# A minibinder against a GNAT family acetyltransferase

The target was a GNAT family acetyltransferase from Bacillota.

Target sequence: MNELFIPTLHTFAMNNLFTGSCGAFRFRAEPKVVMATPKEVDFAQSTIVAEFWHGPFCYEKSEMEGKEIFPMTEEGRLAMKAWLESKV

Starting binder: SMSPKDLIKLRILEEAKKSALPEYYLKAIEYVSEFFKLNAGKDKSKEELKNNVVSFVVSKLDLDGIYDKKLDKALKKIAKEVVGQ

Here is the predicted structure of the unmutated complex.
Amino acid sequence: MNELFIPTLHTFAMNNLFTGSCGAFRFRAEPKVVMATPKEVDFAQSTIVAEFWHGPFCYEKSEMEGKEIFPMTEEGRLAMKAWLESKV
Amino acid sequence: SMSPKDLIKLRILEEAKKSALPEYYLKAIEYVSEFFKLNAGKDKSKEELKNNVVSFVVSKLDLDGIYDKKLDKALKKIAKEVVGQ
């Protein structure tokens, strides 16, 4: 089993998209941030959308092999990590 | 001409000189180097590269307990300036 680098929840909450890889396995984790106030994230309404593929090309040149939506919570982030790791 | 890595590091160093937390910016420079080392030879679009270097560095700083909102914003601006050009 190969462990993937997944950004912290706070990183996603600050609206930071991440793409990563493990050999040929590649993934994209896009936060969908909903603000409760101009300064506070609404974690109940926010999500992280994860997609993965295998191959040498970037996201825009590739066909996604799977997609799932996870809550923007630490439990959701860990579930996303486990799901992506199962697809390596 | 300078590589995207070297340009980003230089720009962060410039921002460090104006910051109340220059040691956080110096750590960010180390993480930029790590990012480019780990991602050498991988096909990335400009949009991917721009977003990815920021999210990698910010997450590493956050794990160290030295996240700063001004630094996060500076990294986004710098990545856009260097990679979007």

All structures and binding effects described here came from computation rather than experiment.

## 1. K42L+K44L+Y67K

In the starting binder's loops, K42 hydrogen-bonded to target S21, K44 lay near the like-charged target R26, and Y67 rested against target H10. The mutant was predicted to bind more avidly than the starting design and became the current lead.

L42 lay against target S21 and R26, L44 only grazed the target, and K67 kept the H10 contact. Binder E48 and S59 gained hydrogen bonds, while S55, F56 and K60 lost some packing. Removing positive charge near target R26 plausibly relieved repulsion, although no change was tested alone.

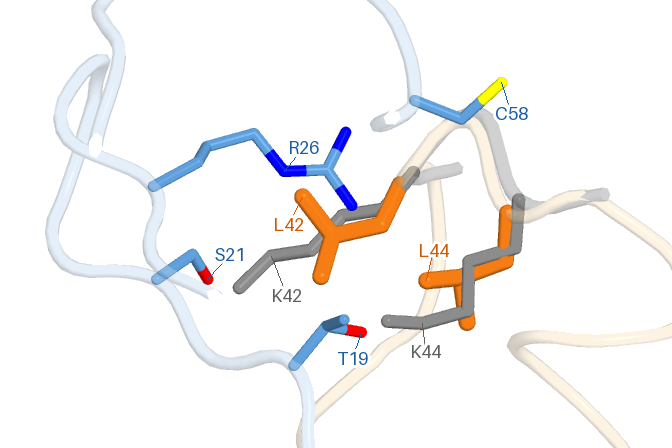
K44L and K42L beside target T19, S21, R26 and C58, with old side chains gray, new ones orange and target residues blue. In every panel, a dashed line is a polar contact in that particular model; some don't hold up in repeat predictions, and the text doesn't count them.

## 2. E48N

Binder E48, in helix 3, touched target T19 and C58 and hydrogen-bonded to the backbone of target Y59. With E48N, the modelled association deteriorated sharply relative to the current lead.

N48 retained only the T19 contact, and binder L42 and D43 also lost interactions. The shorter, neutral amide probably could not reach across to Y59.

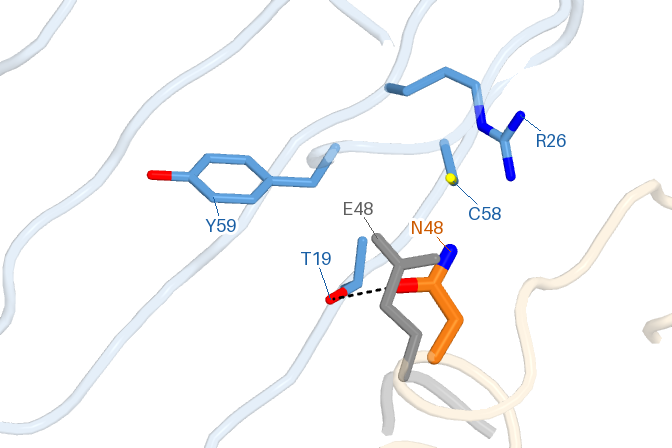
E48N with target T19, R26, C58 and Y59.

## 3. V54L

Binder V54, also in helix 3, only brushed target N16. Judged against the current lead, V54L conferred greatly diminished predicted binding.

L54 made fuller contact with N16, which did not explain the loss. A larger hydrophobic group may have been poorly accommodated beside that polar residue.

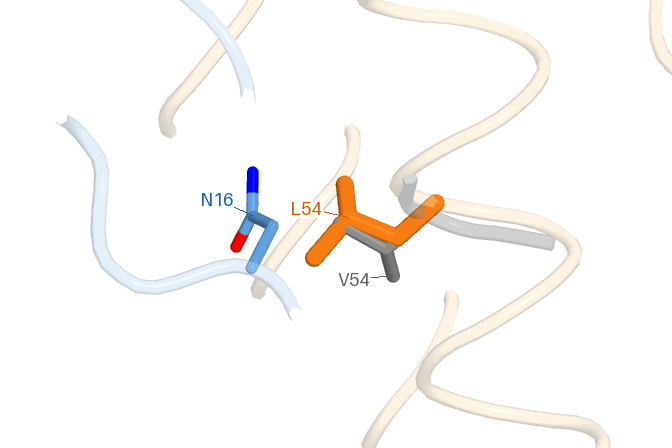
V54L with target N16.

## 4. D43Y+D62H+K76R

Binder loop residue D43 formed a salt bridge with target K61 and hydrogen bonds with target R26 and C58. D62 in helix 3 engaged target T8 and H10, and K76 in helix 4 bonded to the backbone of target M14. In comparison to the current lead, this mutant showed a large loss of computed affinity.

No reliable pose emerged. Replacing D43 removed the charge needed for its salt bridge, but any of the changes could have contributed.

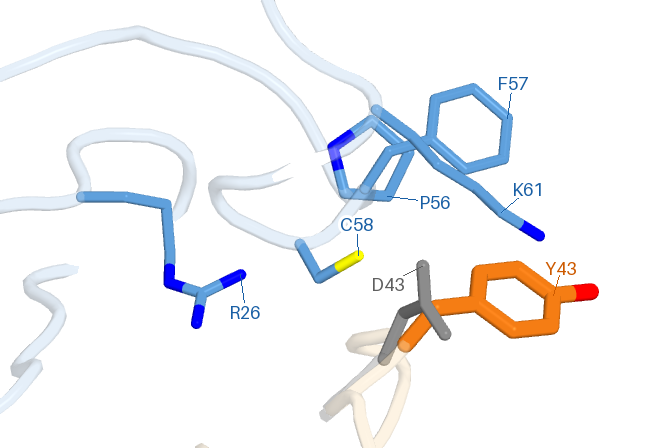
D43Y with target R26, F57, C58 and K61.

## 5. S45G

Binder loop residue S45 hydrogen-bonded to target E60. The predicted outcome of S45G was a loss of binding relative to the current lead.

G45 merely grazed target C58. Binder D43 lost its hydrogen bonds to target R26 and C58, although binder E48 gained a salt bridge with R26. With the neighbouring residues unchanged, glycine may have loosened the loop.

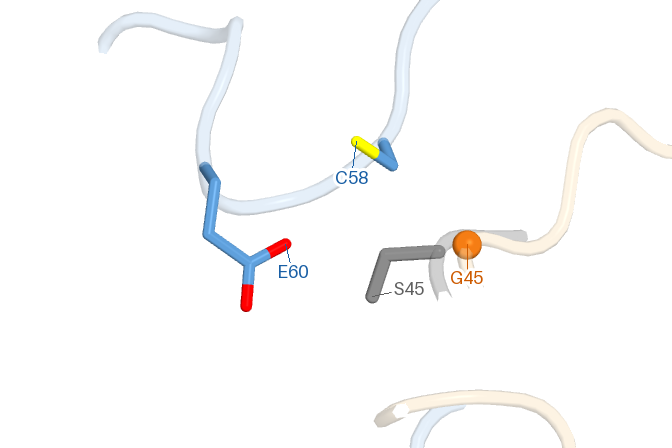
S45G with target C58 and E60.

## 6. D43P+E48R+L63F

Binder D43 and E48 held the target patch around C58, Y59 and K61, while L63 in helix 3 touched target T8. Scoring D43P+E48R+L63F suggested far poorer binding than that of the current lead.

The binder could not be placed with confidence. Removing two acids and adding an arginine near target R26 and K61 was probably unfavorable, though the individual effects remained unresolved.

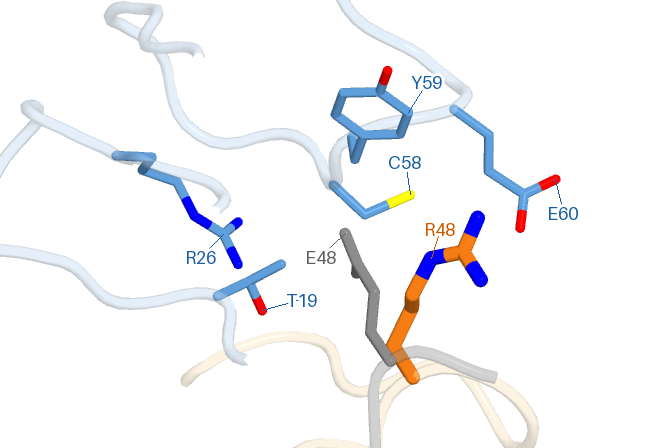
E48R, laid onto the earlier design's pose, with target T19, R26, C58, Y59 and E60.

## 7. D43E

Binder D43 paired with target K61, bonded to the backbone of target C58, and used its own backbone to bond to target R26. The D43E mutant was expected to bind less avidly than the current lead.

E43 kept only a faint contact with R26, and binder L42 left target S21, while binder E48 gained a salt bridge with R26. Since the charge was conserved, the extra methylene probably spoiled the fit.

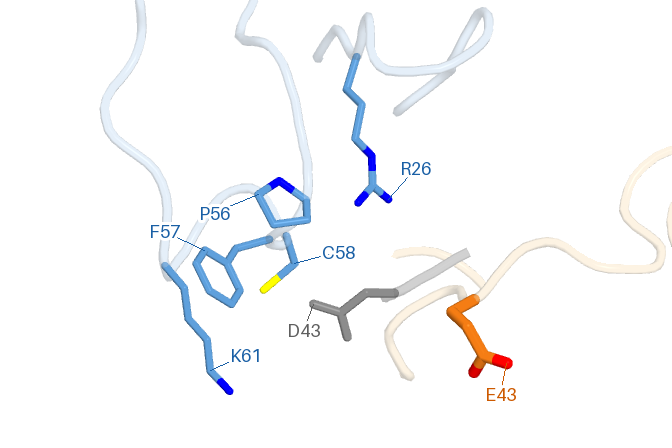
D43E with target R26, F57, C58 and K61.

## 8. E48S+S55M+D62T

Along binder helix 3, E48 reached target Y59, S55 bonded to the backbone of target L17 and touched F18, and D62 bonded to target T8. With E48S+S55M+D62T, the predicted association fell far below that of the current lead.

No dependable complex was obtained. Shortening E48 may have been costly, as in E48N, but the accompanying changes prevented a firm assignment.

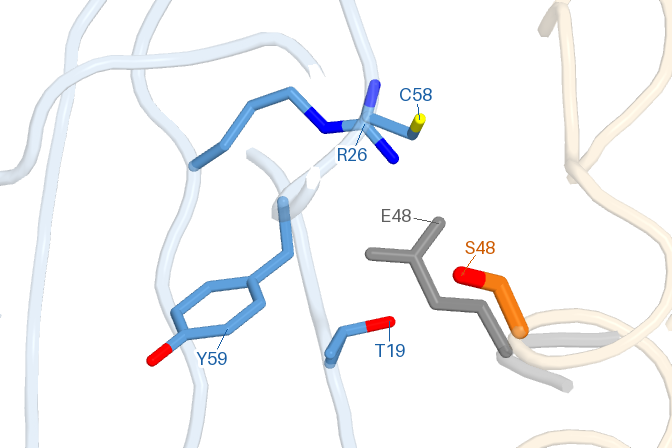
E48S, laid onto the earlier design's pose, with target T19, R26, C58 and Y59.

## 9. L44V+S45G+K76E

Binder L44 skimmed target T19, R26 and C58, while S45 bonded to target E60 and K76 to the backbone of target M14. Judged against the current lead, these changes conferred much weaker modelled binding.

All three new residues made only marginal contacts, and binder E48 shifted from target C58 and Y59 toward T19 and R26. Glutamate cannot donate lysine's hydrogen bond to a backbone carbonyl, which may have compounded the disturbance in the loop.

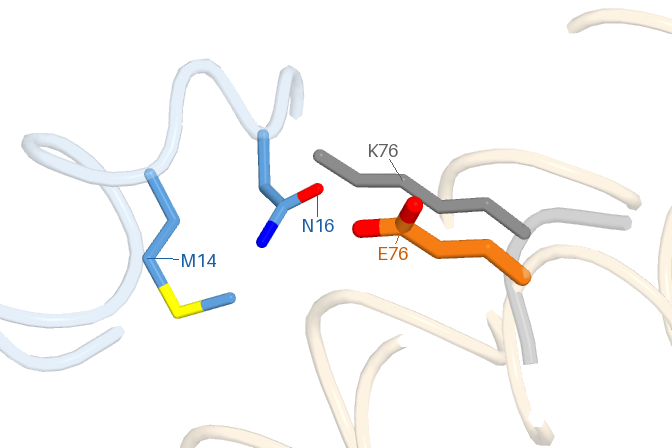
K76E with target M14 and N16.

## 10. L44E+N51L+D72E

Binder N51, in helix 3, rested on target L17. L44 lightly touched the region around target R26, and D72 in helix 4 grazed target M14 and N16. In comparison to the current lead, the mutant showed a steep loss of predicted affinity.

Its pose was too uncertain for contacts to explain the result or single out a change.

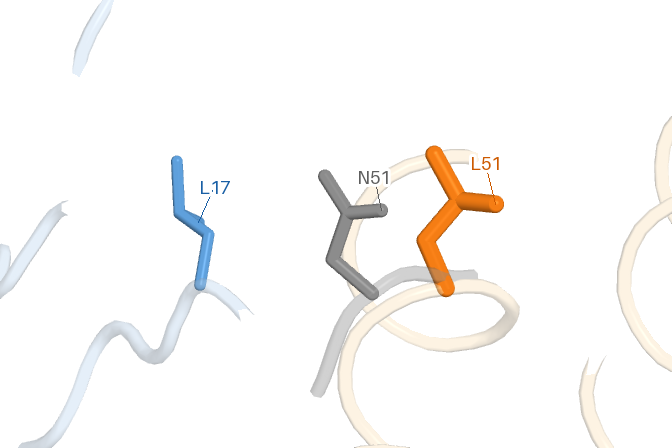
N51L, laid onto the earlier design's pose, with target L17.

## 11. L44G+S45G+F56L

Binder L44 made glancing contacts around target R26, S45 bonded to target E60, and F56 in helix 3 lay against target F5. The computed outcome was no real change in binding, and the current lead was retained.

G44 brushed target C58, while G45 and L56 had no stable partners. Binder E48 gained a salt bridge with target R26 as several nearby contacts disappeared. The contacts did not explain why S45G was tolerated here; its cost apparently depended on the surrounding sequence.

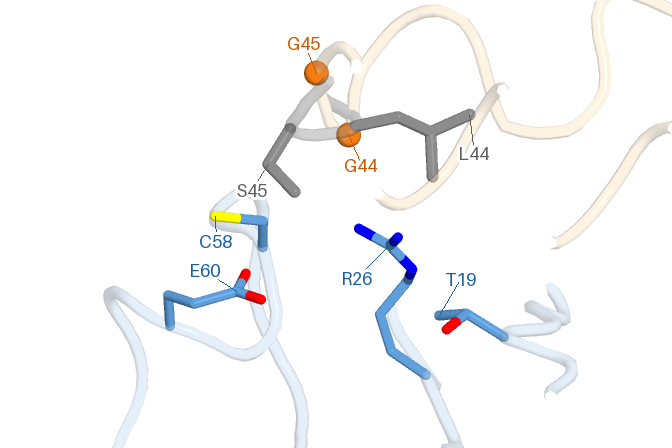
L44G and S45G with target T19, R26, C58 and E60.

## 12. S59E

Binder S59, in helix 3, sat against target P7 and T11 and hydrogen-bonded to T11 and the backbone of T8. Scoring S59E suggested much poorer binding than that of the current lead.

No trustworthy pose was found. A carboxylate cannot replace the serine hydroxyl as a donor, and burying its charge against the target backbone was probably costly.

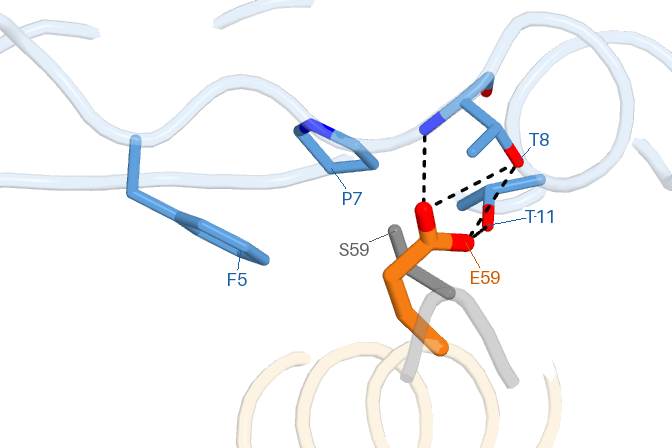
S59E with target F5, P7, T8 and T11.

## 13. L44K+N52A+K76I

Binder N52, in helix 3, touched target F18 and hydrogen-bonded to both the backbone and side chain of target T19. L44 lay near target R26, and K76 bonded to target M14. The mutant was predicted to bind far less avidly than the current lead.

Its placement was unresolved. Alanine and isoleucine lacked hydrogen-bonding side chains, and lysine returned positive charge to the vicinity of R26, any of which might have mattered.

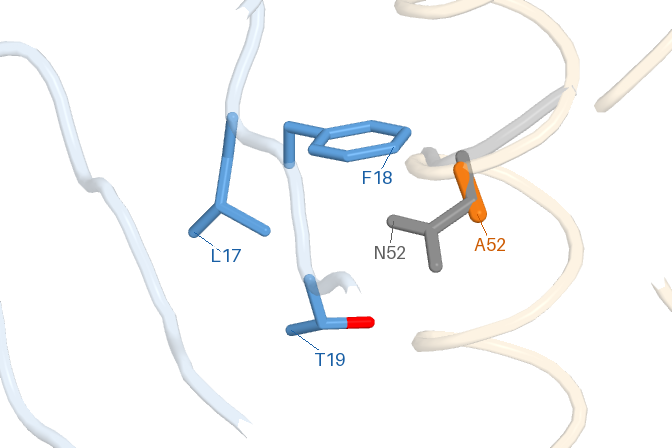
N52A, laid onto the earlier design's pose, with target L17, F18 and T19.

## 14. L42F+E48P+L63I

Binder L42 contacted target S21 and R26, E48 spanned target T19, C58 and Y59, and L63 touched target T8. With these changes, the modelled association deteriorated severely from that of the current lead.

F42 and I63 kept the same partners. P48 touched target L17 and T19 but lost C58 and Y59, and binder D43 lost its hydrogen bonds. Proline, short and disruptive to helices, was the likeliest cause, though it was not isolated.

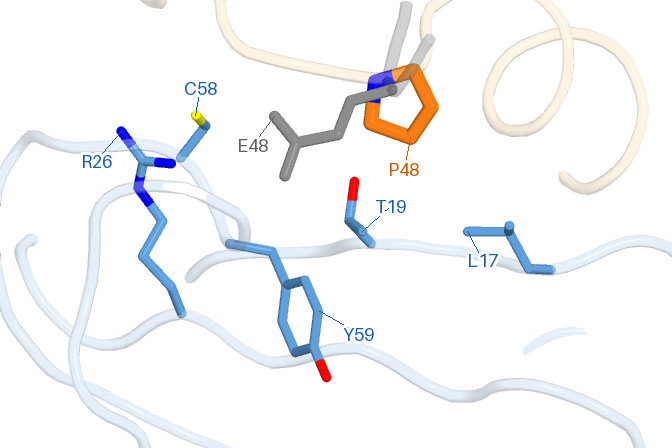
E48P with target L17, T19, C58 and Y59.

## 15. N52T+S55L+S59Q

Binder N52, S55 and S59 hydrogen-bonded to the target backbone at T19, L17 and T8, respectively. Judged against the current lead, the changes conferred essentially no change in predicted binding and were not carried forward.

T52 and L55 gave up their hydrogen bonds but still touched target F18, with L55 also reaching T11 and N16. Q59 bonded to the target backbone at I6 and T8, and binder L38 and N39 gained bonds to target S21. These gains may have offset losses here and around target C58. Unlike glutamate, glutamine remained a neutral donor at position 59.

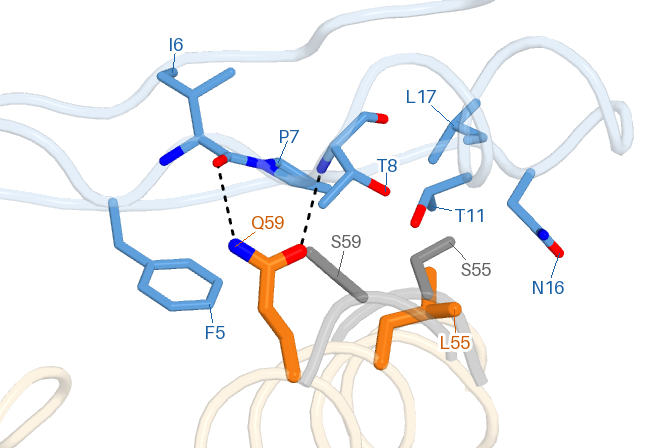
S59Q and S55L with target I6, T8, T11, N16 and L17.

## 16. N52D

Binder N52 lay against target F18 and T19, hydrogen-bonding to the latter's backbone and side chain. In comparison to the current lead, the binder carrying N52D showed a large gain in predicted affinity and took its place.

D52 kept the same interactions, and binder K60 regained contact with target F5, so contacts explained little of the gain. A carboxylate of nearly the same shape may have accepted stronger hydrogen bonds from T19.

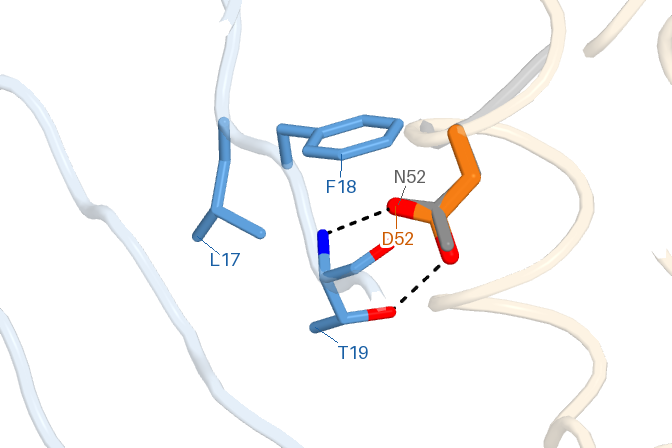
N52D with target L17, F18 and T19.

## What the predictions favored

The best design overall carried K42L+K44L+N52D+Y67K and was predicted to bind far better than the starting binder.

Final binder: SMSPKDLIKLRILEEAKKSALPEYYLKAIEYVSEFFKLNAGLDLSKEELKNDVVSFVVSKLDLDGIKDKKLDKALKKIAKEVVGQ

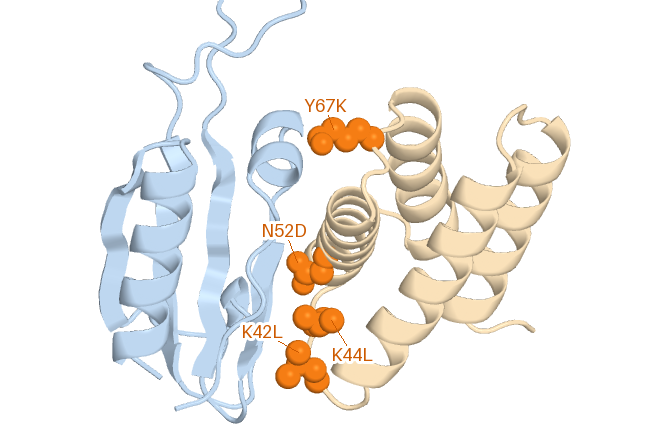
The final complex, with the target pale blue, the binder pale orange and side chains that differ from the start as orange spheres.

Binder helix 3 and the preceding loop carried most of the modelled interface. Facing the target's R26 and its C58 to K61 stretch, the predictions favored aspartate at binder position 43 and glutamate at 48, where even conservative replacements lost ground. Leucines at 42 and 44 were favored over lysines, although only as a set with Y67K. Serine was the safer choice at 45.

Along helix 3, the predictions favored aspartate at 52 opposite target T19, valine over leucine at 54, and a neutral hydrogen-bond donor at 59. Binder S55 and F56 could be replaced in some combinations. Binder N51, D62, L63 and K76 also made contacts, but their importance was never tested separately.

The changes to avoid were those that altered the reach of the acids at 43 and 48, added bulk at 54 or put negative charge at 59, and probably those that brought positive charge close to target R26.